# Reading a nanobody interface on FliS, swap by swap

A tyrosine stands on a helical face of FliS, a flagellar secretion chaperone from Aeromonadales. Its broad ring offers a binder something to lean against, and around it lies a mix of nonpolar and charged side chains.

The target sequence is: MYGRNLKAYRKTNLEAELSVADPHRVVQMMFEGLLERLSQAKGAILRKDYEYKADRISKATGIINGLQMSLDDKQDPELAQRMYALYDYMKELLTSASVKLDVAPIDEVIELLLPIKQAWDNIPESEKQKAQAVLDKKGS

The starting binder, a nanobody (VHH), is: QLQLVESGGGLVQAGGSMRLSCAASGSIEFTPMGWHRQAPGKQRELVAAIQGRRITYDDSVKGRFTISRDNTKNTVYLQMNSLKVEDTAVYYCARKRYSSNEYAYWGQGTQVTVSS

Co-folded model of the target and the binder:
């Protein structure tokens, strides 16, 4: 299931990160940046730094929007629809965490996100090379 | 496309209980699902909503109604307890589009009538 998300994210990552970056690595950086901002938001809530919390949640939401907008629904429309709904749910959780000053909804977003990131990180090198060859051909 | 089928409505005495079911033809775990109702001559109103673990209720039903979901059966339930005559309405199961904030997929509705 999670391995099929490679195609859904590849096109948008190229558009967001101009052509010099490995498209798989660009999505990895988005997941890492998202997790970092979630961790920072949790810390901000716990220490009552509400301005920083708002900033981190806003930035986390922006990354989720990017992942959501990059979904390709042509290869597997049912999976794309389910992933879109999941990202919507994550954004609702972040809104709740921010309004209620509660870290538990952030923990749920992390719980949902980690398996997706793990699947992305574990894509075999041969699949990365096939994807790069396709992108190189289209980029010419 | 996604189909929604309600069941469980009927006539019940005030103070009684009733359970509505809404079977969906596809996955609804993270999709915003809701029960709405429309009393004669009134506008349709949201009664309860569920998405993932998040649940909301209209104030008029809090403590009396419980929305729940069985993900393996793709079914949403509305358990209605301590029913009042004012709860009399056609109850509709609905789903939002994944890309908008509108309820767009509606069942045909089931009548709930609460007698005094």
């Amino acid at each position: 299931m999670y391995g099929r998300n490679l195609k859904a994210y590849r096109k948008t990552n190229l558009e967001a990160e101009l052509s010099v970056a490995d498209p798989h690595r660009v999505v990895q950086m988005m997941f890492e940046g998202l997790l970092e901002r979630l961790s920072q938001a949790k810390g901000a809530i716990l220490r009552k730094d509400y301005e920083y919390k708002a900033d981190r949640i806003s930035k986390a939401t922006g990354i989720i929007n990017g992942l959501q907008m990059s979904l390709d629904d042509k290869q597997d429309p049912e999976l794309a629809q389910r992933m879109y709904a999941l990202y919507d749910y994550m954004k609702e959780l972040l809104t709740s965490a921010s309004v209620k000053l509660d870290v538990a909804p952030i923990d749920e977003v992390i719980e949902l996100l980690l398996p997706i990131k793990q699947a992305w990180d574990n894509i075999p090198e041969s699949e990365k090379q096939k994807a790069q060859a396709v992108l190189d051909k289209k980029g010419s | 496309q996604l189909q929604l089928v309600e069941s469980g409505g009927g006539l019940v005495q005030a103070g009684g209980s009733m359970r509505l079911s809404c079977a969906a033809s596809g996955s609804i775990e993270f999709t915003p699902m809701g029960w709405h109702r429309q009393a004669p001559g009134k506008q349709r109103e949201l009664v309860a909503a569920i998405q993932g673990r998040r649940i909301t209720y209209d104030d008029s039903v809090k403590g009396r109604f419980t929305i729940s979901r069985d993900n393996t059966k793709n079914t949403v339930y509305l358990q209605m307890n301590s029913l009042k005559v004012e709860d009399t309405a056609v109850y509709y199961c609905a789903r939002k589009r994944y890309s908008s904030n509108e309820y767009a997929y509606w069942g045909q509705g089931t009548q709930v009538t609460v007698s005094s």

Every structure and binding change described here is a computational prediction, not an experimental observation. Residues are numbered sequentially along each chain, not by an antibody scheme.

The tyrosine is the target's Tyr89. In the starting design, the binder's Phe30, in CDR1, rests against it and the target's Ala85, Leu86 and Leu112. From CDR2, Gln51 and Arg54 also touch Tyr89, and Arg54 hydrogen-bonds to the target's Ser96. The binder's Arg53 makes a backbone hydrogen bond to Tyr89 and salt bridges to the target's Glu108 and Glu111. In CDR3, Tyr98 lies against the target's Gln81 and Tyr84.

All swaps are in the binder. Each mutant is built from the best design so far, the incumbent, and compared with it.

## 1. G52S

What happens when Gly52 in CDR2 gains the small side chain of serine?

The mutant ranks far worse than the starting design. Gly52 only grazes the target's Tyr89, and with serine there is no reliable prediction of how the nanobody sits. The loop may have no room for a side chain here, or it may need a backbone shape that glycine adopts most easily.

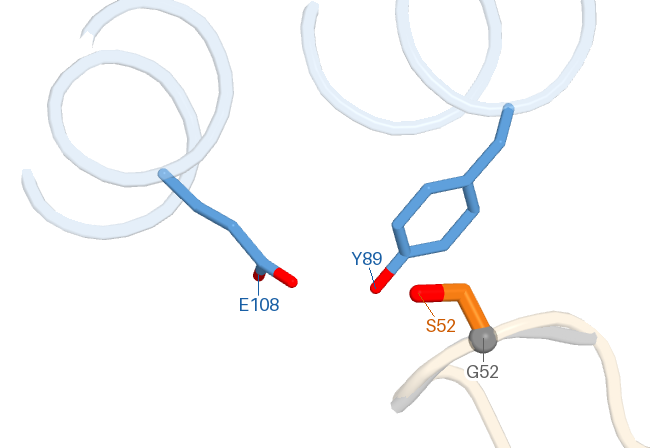
G52S is laid onto the earlier design's pose, with the old residue in gray, the new one in orange and the target's Tyr89 and Glu108 in blue. Dashes in these pictures mark polar contacts in a single prediction; the discussion ignores those that don't recur across predictions.

## 2. Q51L/R54S

How does CDR2 fare with leucine for Gln51 and serine for Arg54?

It underperforms in silico, and the starting design stays. Both original residues touch the target's Tyr89, and Arg54 also reaches Ser96. Leucine lacks glutamine's polar amide, and serine is much shorter than arginine. Either loss could matter, but the mutant has no dependable pose to inspect.

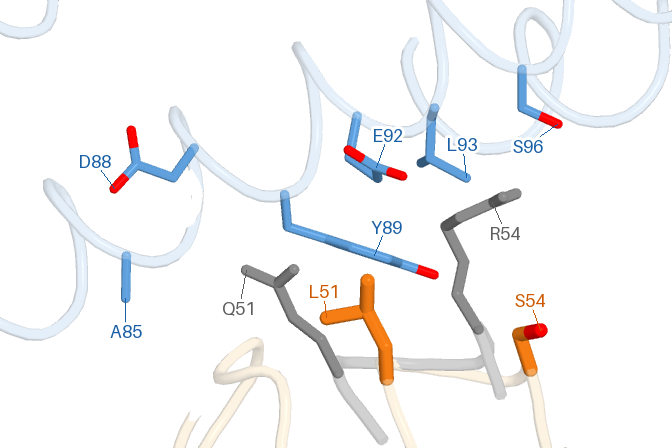
Q51L/R54S is shown with target residues including Asp88, Tyr89 and Ser96.

## 3. Y98L/S99G

What follows from trimming CDR3, with leucine for Tyr98 and glycine for Ser99?

This mutant is superior by the score, and both swaps carry forward. Where Tyr98 meets the target's Gln81 and Tyr84, Leu98 meets Tyr84 and Ala85. Ser99 has no steady partner, whereas Gly99 forms a backbone hydrogen bond to the target's Asp88. Removing the side chain may let the backbone approach the helix, though neither swap can claim the gain alone.

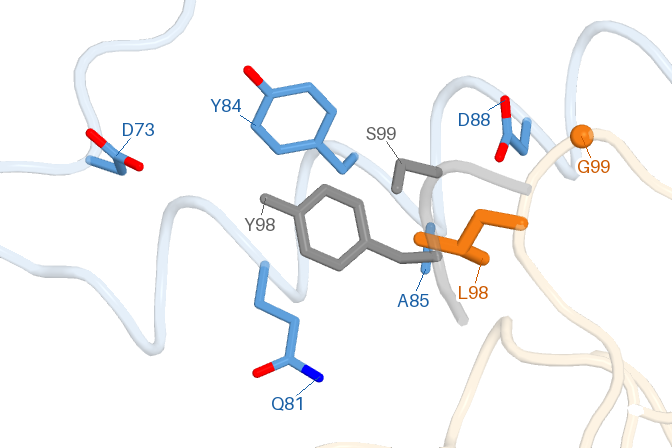
Y98L/S99G is shown with target residues including Gln81, Tyr84, Ala85 and Asp88.

## 4. E29R/F30T

What if CDR1 reverses the charge of Glu29 with arginine and trades Phe30 for threonine?

The result ranks far worse than the incumbent, with no trustworthy pose. Glu29 forms a salt bridge with the target's Arg82, which another arginine would be expected to repel. Threonine is also too short to cover the nonpolar patch under Phe30. Both swaps are plausible causes.

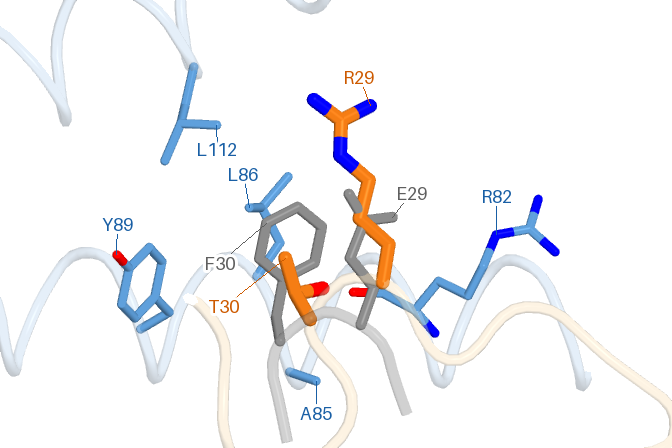
E29R/F30T is shown with the target's Arg82, Ala85, Leu86, Tyr89 and Leu112.

## 5. S27Q/F30V

How does valine serve at position 30, alongside glutamine for Ser27?

The pair underperforms in silico by a wide margin and cannot be placed with confidence. In the incumbent, Ser27 rests against the target's Arg82, and Phe30 spans the patch from Ala85 to Leu112. Valine is nonpolar but lacks the ring's reach, which may be the trouble. The longer side chain at 27 could contribute too.

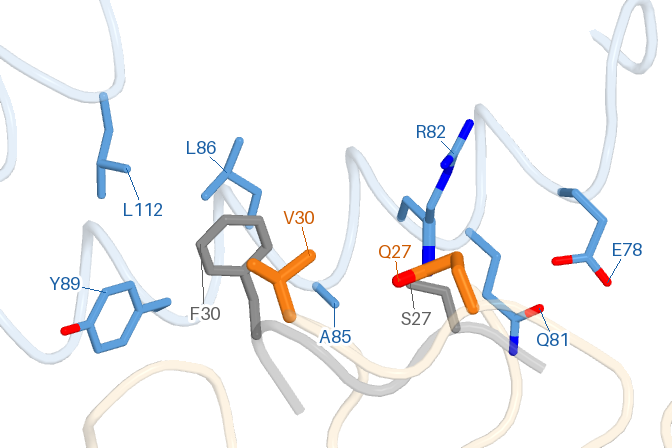
S27Q/F30V is shown with target residues including Arg82, Leu86, Tyr89 and Leu112.

## 6. G26P/R95L

What comes of proline for Gly26 in CDR1, together with leucine for Arg95 in CDR3?

By the score, this mutant is greatly inferior, and its placement is uncertain. The contacts do not explain why: Gly26 has no steady target partner, and Arg95 only brushes the target's Gln81. Proline restricts the backbone and leucine removes a charge, so altered loop shapes are one possibility.

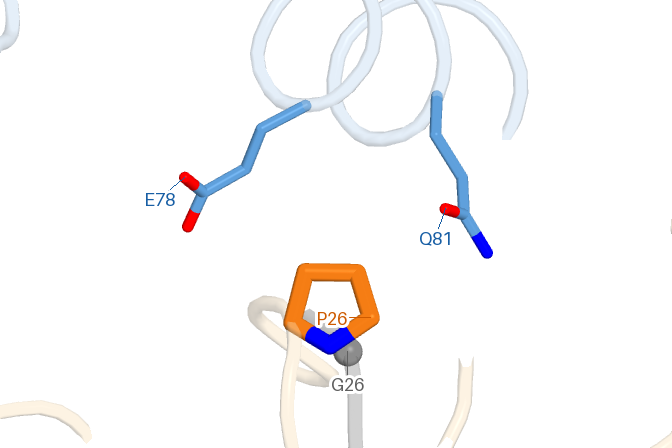
G26P is shown with the target's Glu78 and Gln81.

## 7. S27E/F30D

How does the site respond to a more acidic CDR1, with glutamate at 27 and aspartate at 30?

The mutant ranks far worse and settles into no convincing pose. Glutamate might in principle pair with the target's Arg82, which Ser27 touches. Aspartate, however, brings a charge to the leucine-lined patch that Phe30 covers, and stripping water from a charged group is costly. That cost may outweigh anything offered at 27.

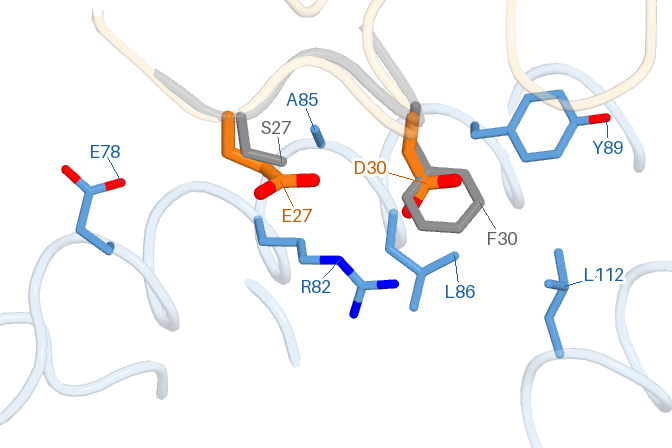
S27E/F30D is laid onto the earlier design's pose, near target residues including Arg82, Leu86 and Tyr89.

## 8. F30K

What about lysine in place of Phe30, with nothing else changed?

It heavily underperforms in silico, and no reliable complex emerges. This time the loss belongs to position 30 alone. Lysine has a long hydrocarbon stem, but its flexibility and charged tip probably make it a poor substitute for a flat ring against the target's Ala85, Leu86, Tyr89 and Leu112.

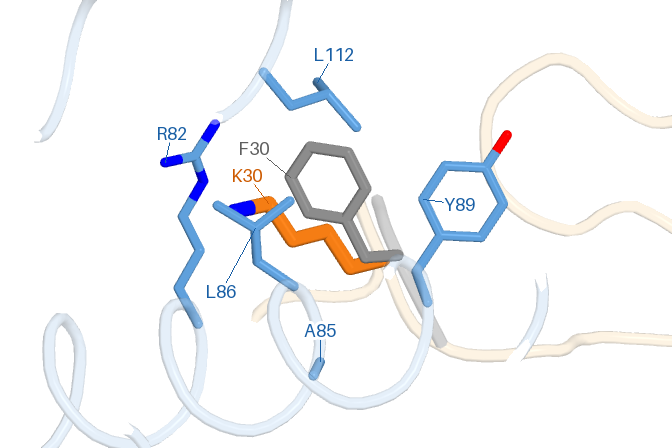
F30K is laid onto the earlier design's pose, with the target's Arg82, Ala85, Leu86, Tyr89 and Leu112.

## 9. R54L

What happens when Arg54 in CDR2 gives way to leucine?

The mutant outperforms the incumbent in silico and replaces it. In the outgoing design, Arg54 touches only the target's Tyr89. Leu54 keeps that contact and adds Glu92 and Leu93, suggesting that a compact nonpolar side chain fits this stretch of helix well. Elsewhere, the binder's Gln51 gains a hydrogen bond to the target's Asp88, while Arg53 loses its salt bridge to Glu111.

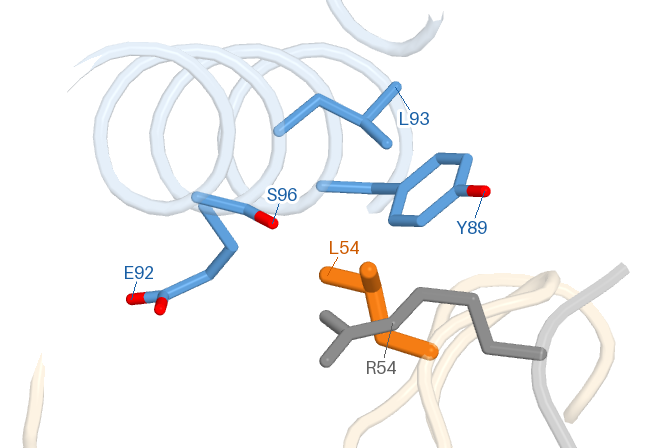
R54L is shown with the target's Tyr89, Glu92, Leu93 and Ser96.

## 10. F30V/Q51H

Where does a mutant land with valine for Phe30 and histidine for Gln51?

It is far inferior by the score. Val30 still touches the target's Ala85, Leu86 and Tyr89 but falls short of Leu112. His51 meets Tyr89 and Glu92, without glutamine's hydrogen bond to Asp88. The binder's Ser27 also leaves the target's Arg82, while Gly99 regains a backbone bond to Asp88 that the incumbent lacks. Thinner coverage of the nonpolar patch is a likely factor, though the swaps are not separated.

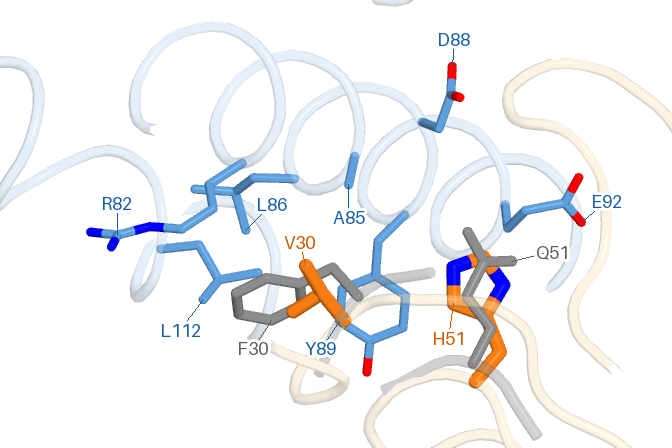
F30V/Q51H is shown with target residues including Asp88, Tyr89, Glu92 and Leu112.

## 11. G52W

What does tryptophan, the largest side chain, do in place of Gly52?

The mutant ranks far worse. Glycine's faint contact with the target's Tyr89 gives way to a complex too uncertain to interpret. Since small, polar serine and large, aromatic tryptophan both fare badly, the position seems to need glycine itself.

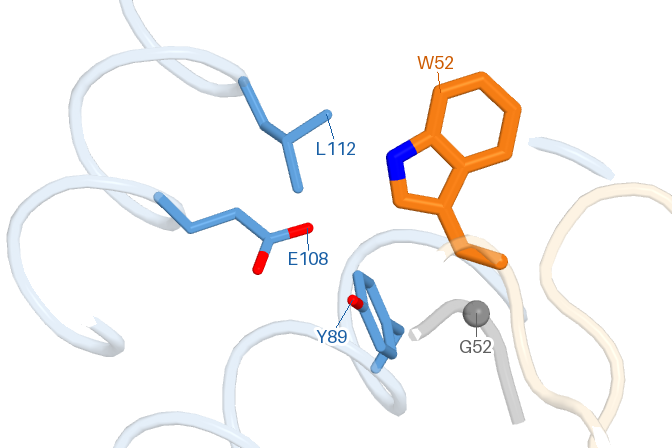
G52W is shown with the target's Tyr89, Glu108 and Leu112.

## 12. Q51Y/R53V

How do tyrosine for Gln51 and valine for Arg53 work together?

They underperform badly in silico, leaving no credible pose. In the incumbent, Gln51 hydrogen-bonds to the target's Asp88, and Arg53 lies against Glu108 and pairs with its charge. Valine could in principle keep the backbone bond to Tyr89, but it cannot form a salt bridge. Tyrosine, for its part, may crowd the space that glutamine fills.

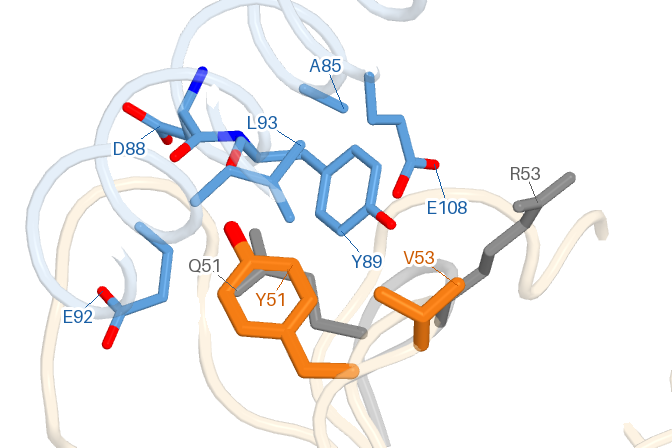
Q51Y/R53V is shown with target residues including Asp88, Tyr89 and Glu108.

## 13. Q51L

What is the effect of leucine for Gln51 on its own?

The score marks it as far inferior, and its binding position is unresolved. Leucine is close to glutamine in size, but its side chain cannot hydrogen-bond to the target's Asp88. This spot between Asp88 and Tyr89 appears to suit a slender polar group, even though leucine does well nearby at binder position 54.

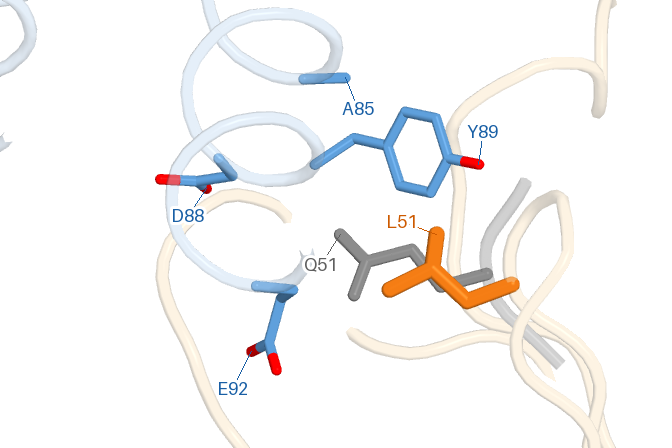
Q51L is shown with the target's Ala85, Asp88, Tyr89 and Glu92.

## 14. F30L/L54F

What if positions 30 and 54 exchange side chains, putting leucine in CDR1 and phenylalanine in CDR2?

The exchange ranks far worse and yields no dependable pose, although the overall composition is unchanged. Leucine may underfill the patch that Phe30 covers, or phenylalanine may be too bulky where Leu54 meets the target's Tyr89, Glu92 and Leu93. Shape seems to matter as well as nonpolar character.

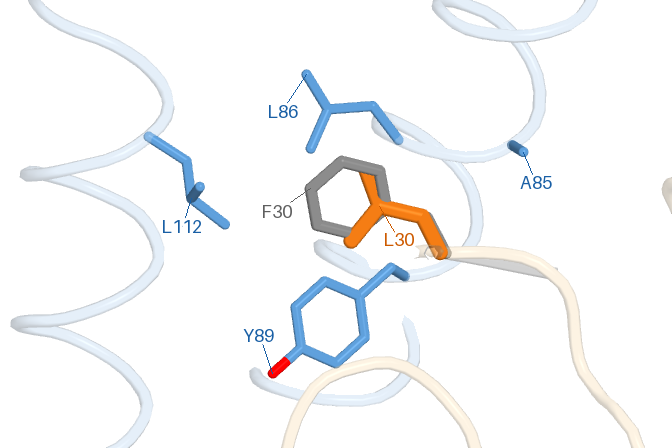
F30L is laid onto the earlier design's pose, with the target's Ala85, Leu86, Tyr89 and Leu112.

## 15. L98H

How does histidine compare with Leu98 in CDR3?

The two rank about the same, so the incumbent stays. His98 keeps the contact with the target's Tyr84 but not Ala85, and the binder's Gln51 loses its hydrogen bond to Asp88. Position 98 thus looks fairly tolerant. The result also suggests that this hydrogen bond is not the whole reason glutamine suits position 51.

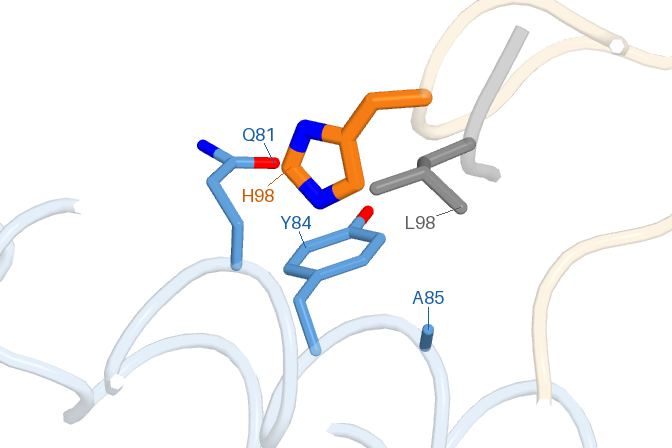
L98H is shown with the target's Gln81, Tyr84 and Ala85.

## 16. G99Q

What changes when Gly99 in CDR3 becomes glutamine?

In silico, the mutant underperforms severely. Gly99 only skims the target's Tyr84 and Asp88 in the incumbent. Gln99 rests against Tyr84, while the binder's Arg53 loses its close packing with the target's Glu108. These modest shifts do not explain so large a drop, and glycine's small size or backbone freedom may be what counts.

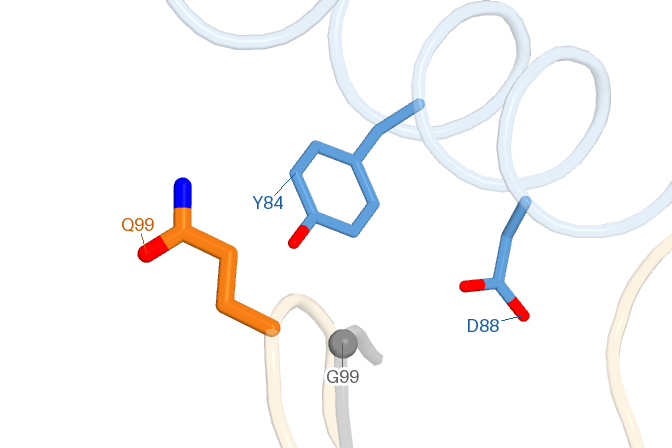
G99Q is shown with the target's Tyr84 and Asp88.

## 17. F30Y/L98Y

What results from tyrosine in place of both Phe30 and Leu98?

This mutant ranks better and becomes the incumbent. Tyr30 keeps the ring's contacts with the target's Ala85, Leu86, Tyr89 and Leu112. Tyr98, the starting residue restored, touches Tyr84 and Ala85 as leucine does and also reaches Asp88. The binder's Arg53 loses its packing with Glu108. Broader coverage from position 98 may help, as may the added hydroxyl at 30, but neither swap is tested alone.

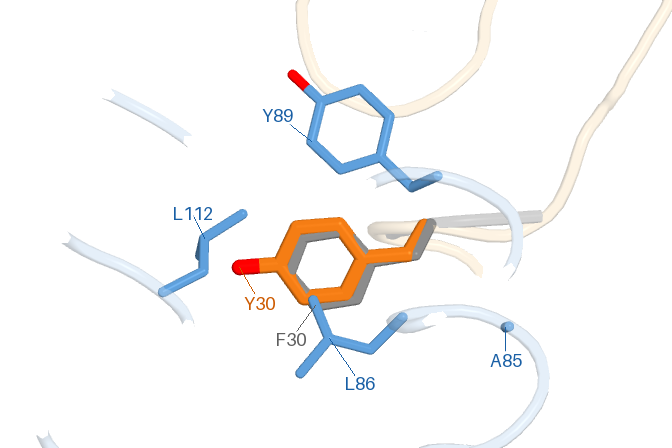
F30Y is shown with the target's Ala85, Leu86, Tyr89 and Leu112.

## What FliS asks of a binder

The best design overall is mutant 17, which differs from the start by F30Y/R54L/S99G. It ranks far better than the starting design, and its interface is predicted with confidence.

Its sequence is: QLQLVESGGGLVQAGGSMRLSCAASGSIEYTPMGWHRQAPGKQRELVAAIQGRLITYDDSVKGRFTISRDNTKNTVYLQMNSLKVEDTAVYYCARKRYGSNEYAYWGQGTQVTVSS

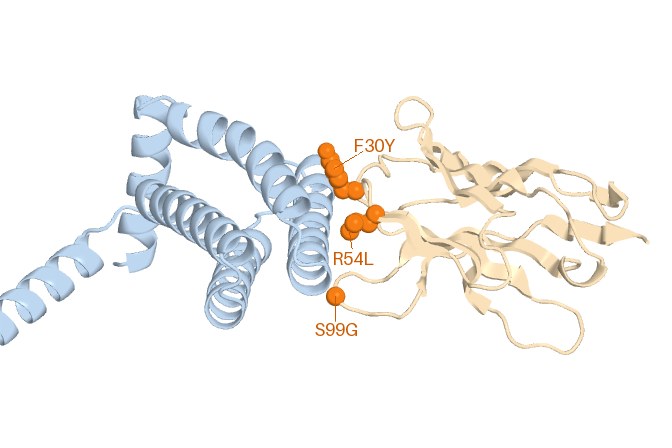
The whole final complex shows FliS in pale blue and the nanobody in pale orange, with side chains that differ from the start as orange spheres.

The predictions favor a binder that surrounds the target's Tyr89. At binder position 30 they favor an aromatic ring, phenylalanine or tyrosine, that also covers the target's Ala85, Leu86 and Leu112. Every mutant with a smaller or charged residue there ranks far worse, though only lysine is tested alone.

In CDR2, the preferred arrangement is Gln51 beside the target's Asp88 and Tyr89, glycine at 52, and Leu54 against Tyr89, Glu92 and Leu93. Arg53 supplies a backbone hydrogen bond to Tyr89. Its salt bridges are absent from the final interface, so the need for its charge is unsettled.

At the edges, the binder's Ser27 rests on the target's Arg82, and position 98 accepts tyrosine, leucine or histidine against Tyr84, with glycine favored next door at 99. The predictions argue against adding side chains at 52 or 99, putting leucine at 51, giving up the ring at 30, or treating nonpolar side chains as interchangeable.